Reading the interface between a nanobody and a YlxR domain

The target is a bacterial YlxR domain-containing protein.

Target sequence: MAEVTNKSRPRHVPQRTCVACRRTTVKRDLVRIVRTPEGTVEIDASGKKSGRGAYLCRAQQCWQSALKKERLDYALKTKLTPAEKEALLQYAHSLPAQSEEG

Starting nanobody, numbered sequentially along the chain: EVQLQASGGGLVQPGGSLRLSCAASGIDSIPSVMSWYRQAPGKQREVVATIDSGGTANYQDSVEGRFTISRDMAKNTVYLQMNSLKPEDTAVYFCNALGTSGGLKLYWGQGTQVTVSS

Folding the sequences together gives this model.
């Protein structure tokens, strides 16, 4: 019950929701994973690649949860291969253990 | 073709130091992440340290404070300085490189043996 709102919004900042923890935050604090129209899974640094996207926090715990519980598979409408999962976990190891701030 | 070769392993007494290096060749772009993994006999391969293209490092808890990862972006080479070595650090150490553009590409190198024994 600590919602103190500011109704003024001098500029719009795009927000997205993490598929693992369901937190909504500014896009730059999230990583977009995309399944391209060709069916490849990529990490989309620009945020502009065509295809079905899903977002995860820059925090290892969200990636581990999303891959263990197949939340990323569901969000991308695909079955991630073992090689893709290994690579995504490898990327996640480069992120902070927890995302206490954006 | 892409080749990663880890080197610098050896036999050292507890408390000793070693420096590993791993040069990547045949990679057209700078890897997003380079990492060190290790595999001890009878155990699963585990991550030891990672470093991204911006120079940010992360470490497994058991090695933090003792190991330091660094990378030379121009040479696509990653290093692992290992200090205060313990028998529990005995393993084959592997490096890898992760490309994230144009599909996920994870390249593994051949390992180098590190043995910590009196």

All structures and binding effects described here are predicted by computation, and none has been measured.

Problem: In the binder's CDR3, what happens on changing G to Y at position 103?

Solution: Predicted binding is reduced. The backbone of G103 forms a hydrogen bond with target E42, whereas tyrosine only grazes that residue. Binder L104 gains contact with E42, but binder T100 loses its contact with target I43. Glycine probably permits a loop shape that a bulky residue makes harder to adopt.

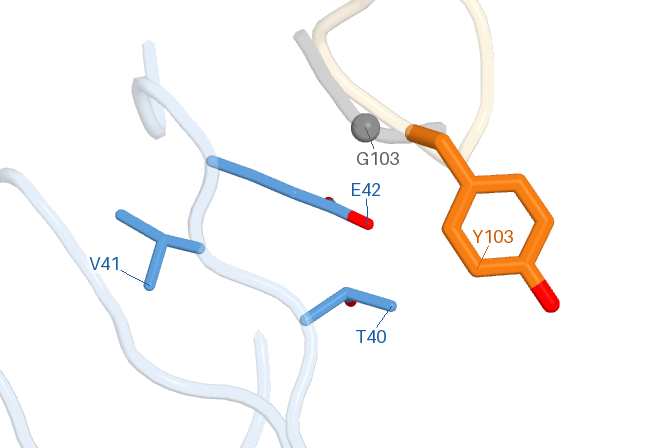
G to Y at binder position 103 beside target T40, V41 and E42, with the old side chain gray, the new one orange and target residues blue. Throughout, dashed lines are the polar contacts of just the one model drawn; some don't hold up in repeat predictions, and the text doesn't count them.

Problem: What is the effect of L to A at position 104, the next residue of CDR3?

Solution: Predicted affinity is much lower. Leucine nestles between V41 and I43 on a target strand and A87 and L88 on a target helix. With alanine, the binder cannot be placed reliably, so there are no new contacts to interpret. A methyl group is probably too small to fill this hydrophobic patch.

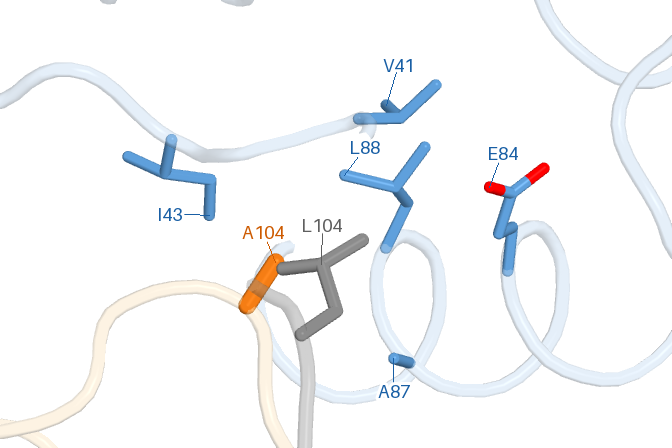
L to A at binder position 104, with target V41, I43, E84, A87 and L88.

Problem: How does N to D at position 96, at the base of CDR3, compare with the baseline, the best design so far?

Solution: The modelled interface deteriorates. Asparagine hydrogen-bonds to Q90 on the target helix, while aspartate hardly reaches it. Binder L98 also loses contact with Q90, although binder V33 picks up target Y91. Aspartate is similar in size, so its charge or its inability to donate a side-chain hydrogen bond is the likely cause.

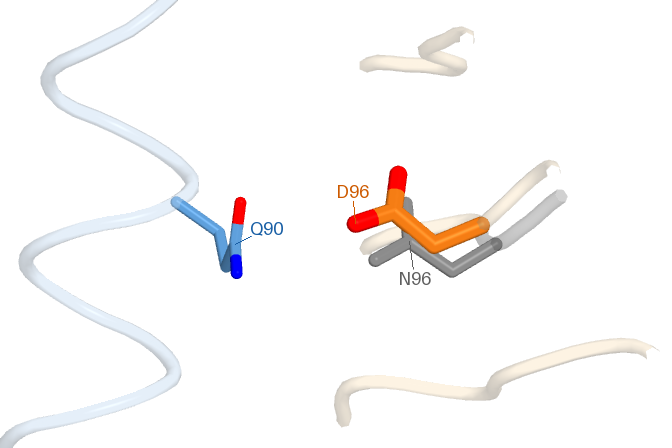
N to D at binder position 96, with target Q90.

Problem: In CDR2, what comes of T to K at position 50?

Solution: The replacement is predicted to be harmful. Threonine rests against target H93 and S94 and hydrogen-bonds to the H93 backbone. Lysine keeps both contacts without the bond. Binder V33 gains target Y91, but framework residues Y37 and V47 lose their packing against target Q90 and H93, respectively. A long, charged side chain may keep this face of the nanobody from settling on the helix.

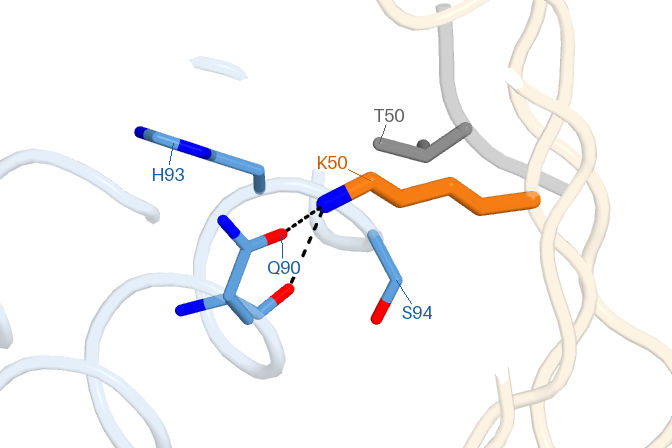
T to K at binder position 50, with target Q90, H93 and S94.

Problem: What does S to D at position 35, in CDR1, do?

Solution: This variant scores below the baseline. Both serine and aspartate hydrogen-bond to target Q90, so the contacts do not explain the difference. One possibility is that a charged group pays more for shedding its water at the interface.

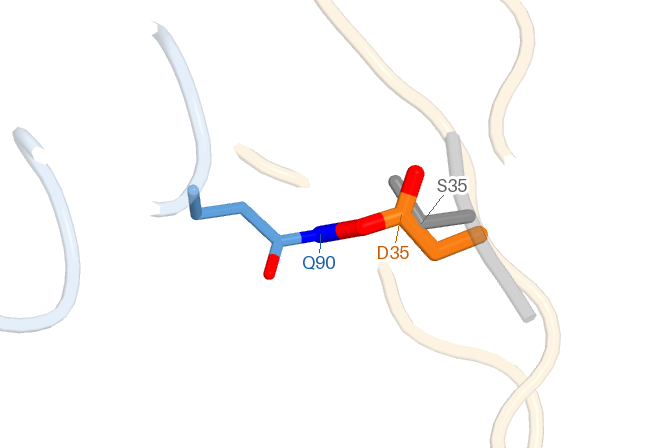
S to D at binder position 35, with target Q90.

Problem: How does the CDR3 replacement T to Y at position 100 fare?

Solution: Predicted affinity is lower. Threonine lies against target I43, while tyrosine leans on target E42 and hydrogen-bonds to the I43 backbone. Elsewhere, binder V33 gains target Y91 and binder L98 loses target Q90. Accommodating the ring may shift the loop enough to outweigh the new bond.

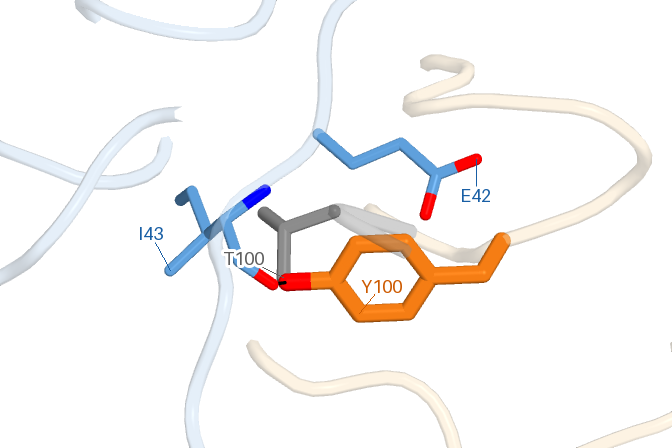
T to Y at binder position 100, with target E42 and I43 and the old binder overlaid on the new pose.

Problem: Back at the base of CDR3, what follows from N to R at position 96?

Solution: Predicted binding is reduced. Like asparagine, arginine hydrogen-bonds to target Q90, and it adds packing against that residue and a salt bridge to target E86. Binder L104 also gains target E42. However, binder Y37 no longer packs against Q90, and binder V47 and T50 lose their packing with target H93. The larger side chain seems to make its own contacts at the expense of others. Since aspartate also fares poorly, a compact, neutral amide appears to suit this position.

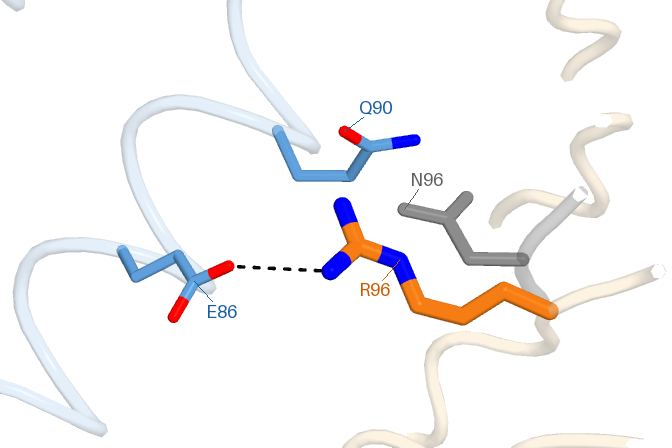
N to R at binder position 96, with target E86 and Q90.

Problem: What happens with T to S at position 50, in CDR2?

Solution: Predicted binding is essentially unchanged, and the baseline keeps threonine. Serine still meets target H93 and S94 but lacks the hydrogen bond to the H93 backbone, while binder V33 gains target Y91. That bond therefore looks dispensable, which suggests that lysine's trouble here comes from its size or charge.

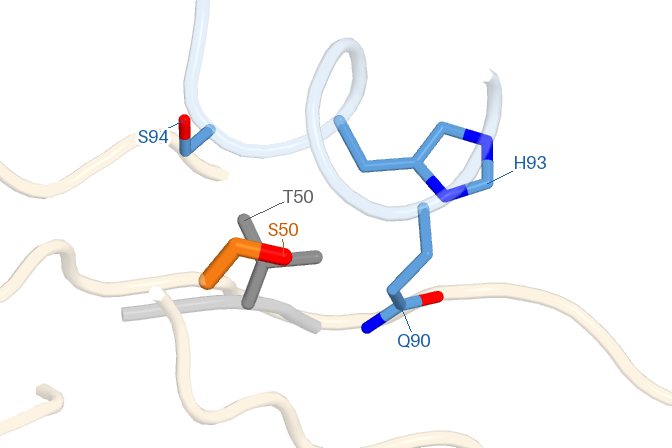
T to S at binder position 50, with target Q90, H93 and S94.

Problem: What is the result of S to P at position 35, in CDR1?

Solution: The variant scores below the baseline. Serine hydrogen-bonds to target Q90, but the proline variant gives no dependable binding arrangement to inspect. Proline lacks both a hydroxyl and a backbone NH, so it could disturb the nanobody's local structure as well as removing that bond.

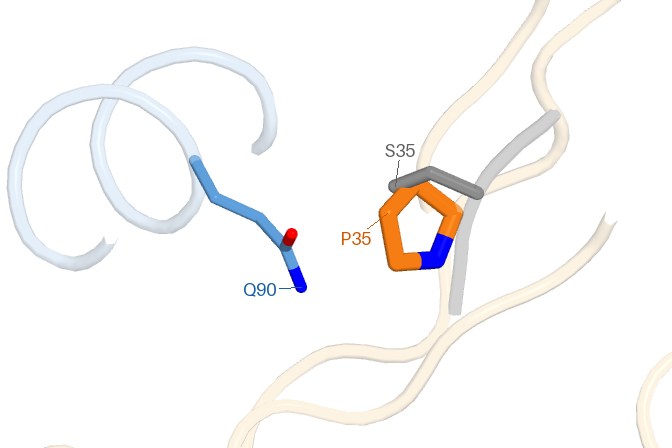
S to P at binder position 35, with target Q90.

Problem: Within CDR3, what does G to S at position 102 bring?

Solution: The modelled interface improves greatly, and this variant becomes the baseline. Glycine and serine both merely brush target E42, and the changes appear in their neighbours. Binder T100 forms a backbone-to-backbone hydrogen bond with target I43, and the backbone of binder S101 bonds to K49 in a target loop, although binder L104 gives up its contact with I43. Serine is less flexible than glycine and may favor a loop shape that pairs with the target strand.

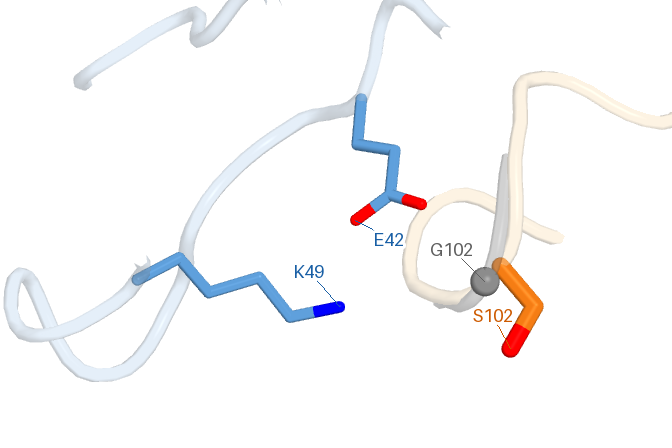
G to S at binder position 102, with target E42 and K49.

Problem: With S102 in the binder, how does S to D at position 35 behave?

Solution: Predicted affinity is much lower. In this baseline, serine makes only marginal contact with target Q90, and so does aspartate. Again the contacts offer no explanation, though a poor result in both backgrounds is consistent with a cost for placing negative charge here.

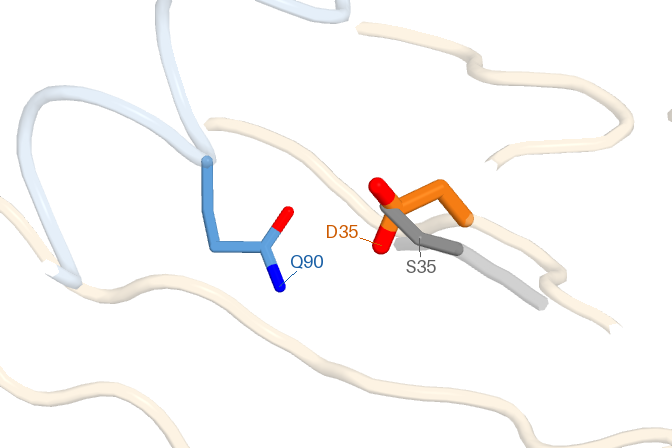
S to D at binder position 35, with target Q90.

Problem: What about S to T at position 53, in CDR2?

Solution: The replacement is predicted to be harmless but brings no clear gain, so serine stays. Neither residue makes lasting contact with the target, and the added methyl group presumably has little to act on.

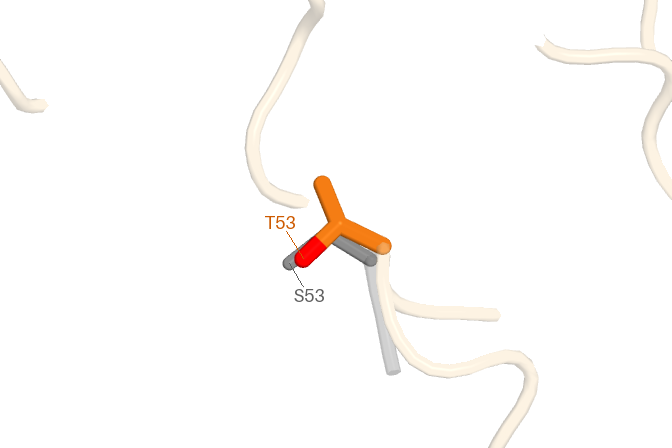
S to T at binder position 53, with no target residue near enough to show.

Problem: In CDR3, what is the consequence of L to D at position 104?

Solution: The modelled interface deteriorates sharply. In this baseline, leucine sits against target V41, E42, E84, A87 and L88, and its backbone hydrogen-bonds to that of V41. With aspartate, the binder's placement becomes uncertain. A carboxylate is probably a poor match for a hydrophobic patch bordered by glutamates.

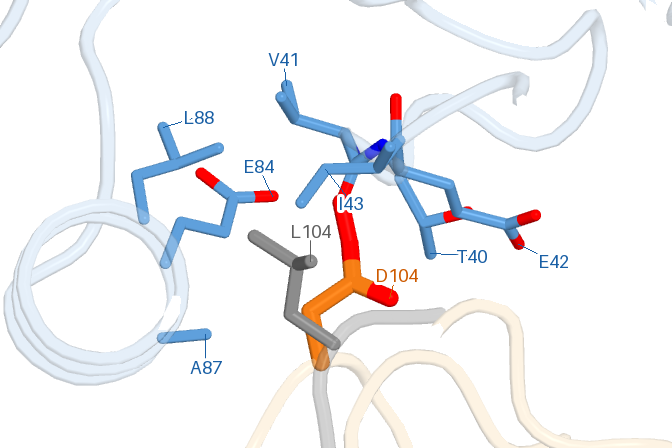
L to D at binder position 104, with target V41, E42, I43, E84, A87 and L88.

Problem: How does K to R at position 105, also in CDR3, turn out?

Solution: It is predicted to be harmful. Neither side chain touches the target consistently, yet binder T100 loses its backbone pairing with target I43, while binder L104 regains contact with I43. The effect is probably indirect, passing through the shape of the loop even though the charge is preserved.

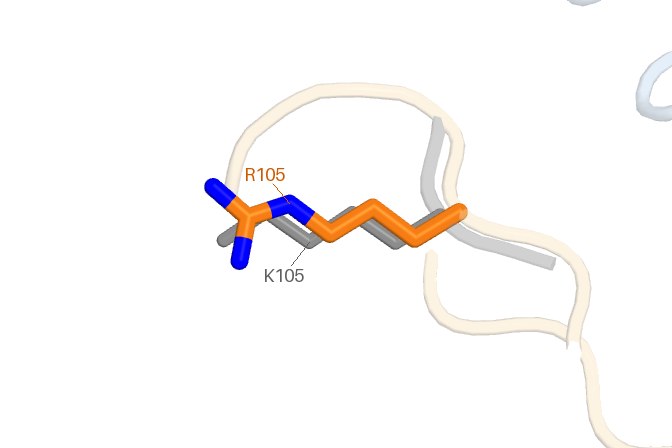
K to R at binder position 105, with no target residue near enough to show.

Problem: What happens when S to A at position 32, in CDR1, is combined with S to G at position 102, in CDR3?

Solution: The pair scores far below the baseline. Position 32 stays clear of the target with either residue, and position 102 only skims target E42. The backbone bonds from binder T100 to target I43 and from binder S101 to target K49 disappear, as does the contact of binder L104 with target E84. Restoring glycine undoes a replacement already tested alone, making it the likely cause, but the effect of A32 is not isolated.

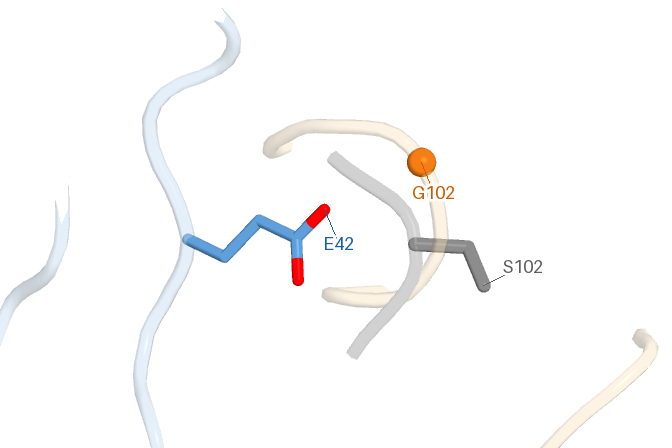
S to G at binder position 102, with target E42.

Problem: What does an uncharged replacement, L to N at position 104 in CDR3, do?

Solution: Predicted binding is greatly reduced. Leucine bridges the target strand at V41 and the helix at A87 and L88, whereas the asparagine variant has no trustworthy placement. Asparagine is roughly leucine's shape and is neutral, so charge alone is unlikely to explain the aspartate result. Taken with alanine, these variants suggest a need for both bulk and hydrophobicity.

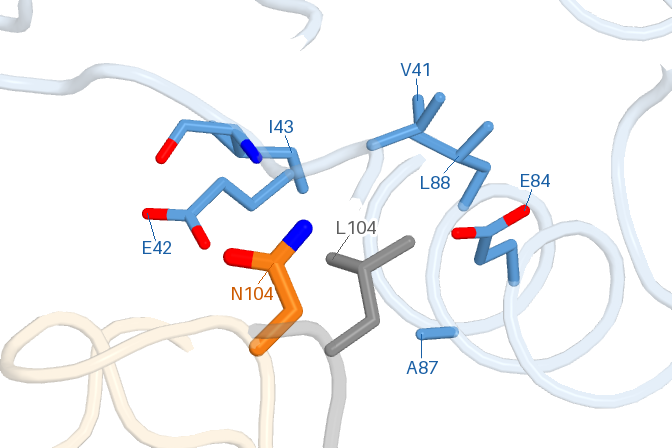
L to N at binder position 104, with target V41, E42, I43, E84, A87 and L88.

Problem: Further along CDR3, what is the effect of L to V at position 106?

Solution: Predicted affinity is higher, and valine is carried into the baseline. Leucine touches target E86 and Q90, while valine touches A87 and Q90. Binder Y37 loses its hydrogen bond to Q90, so the contacts alone do not account for the gain. Valine branches close to the backbone, which may steady an extended stretch of CDR3 against the helix.

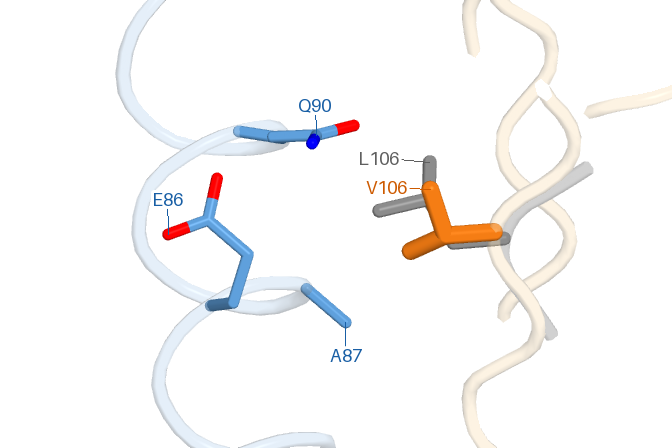
L to V at binder position 106, with target E86, A87 and Q90.

Problem: How do G to I at position 99 and V to I at position 106, both in CDR3, fare together?

Solution: Predicted binding is improved, and both replacements are kept. Position 99 has no persistent target contact as glycine or isoleucine. At position 106, isoleucine retains valine's contacts with target A87 and Q90 and also reaches E86. A stiffer loop, fuller packing or both could be responsible, since neither replacement is tested alone.

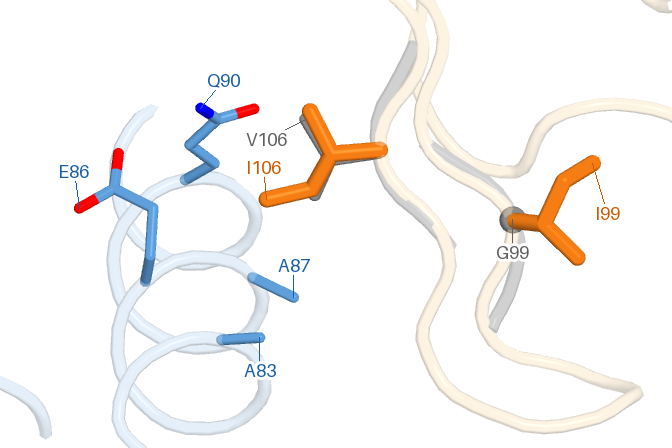
V to I at binder position 106 and G to I at position 99, with target A83, E86, A87 and Q90.

This variant is the best overall. It differs from the start by I99, S102 and I106, scores far above it, and has a confidently modelled interface.

Final nanobody: EVQLQASGGGLVQPGGSLRLSCAASGIDSIPSVMSWYRQAPGKQREVVATIDSGGTANYQDSVEGRFTISRDMAKNTVYLQMNSLKPEDTAVYFCNALITSSGLKIYWGQGTQVTVSS

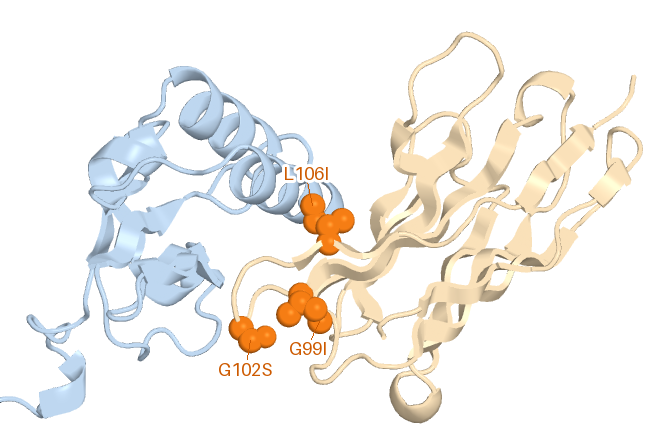
The whole final complex, with the target pale blue, the binder pale orange and the side chains that differ from the start as orange spheres.

The predictions favor a binder that grips both the target strand from V41 to I43 and the helix from E84 to S94. Between them, binder position 104 needs a sizeable hydrophobic side chain: leucine serves, while alanine, aspartate and asparagine are all predicted to be very harmful. Along the helix, binder L98 covers target A87, Q90 and Y91, and position 106 does well with valine or, alongside I99, isoleucine.

Around target Q90, the modelled preference is for compact, neutral polar residues, with asparagine at binder position 96 and serine at 35. Near target H93 and S94, threonine or serine suits binder position 50, with binder V33, Y37 and V47 supplying the surrounding contacts. The charged replacements tried at 35, 50 and 96 are best avoided, even where they offer a salt bridge, as is proline at 35.

At the strand and the nearby loop, the predictions favor backbone hydrogen bonds, from binder T100 to target I43, S101 to K49 and G103 to E42. That argues for keeping serine at binder position 102, glycine at 103 and lysine at 105, and against tyrosine at 100 or 103. Residues that hardly touch the target can still matter, most likely by setting the shape of the loop that does.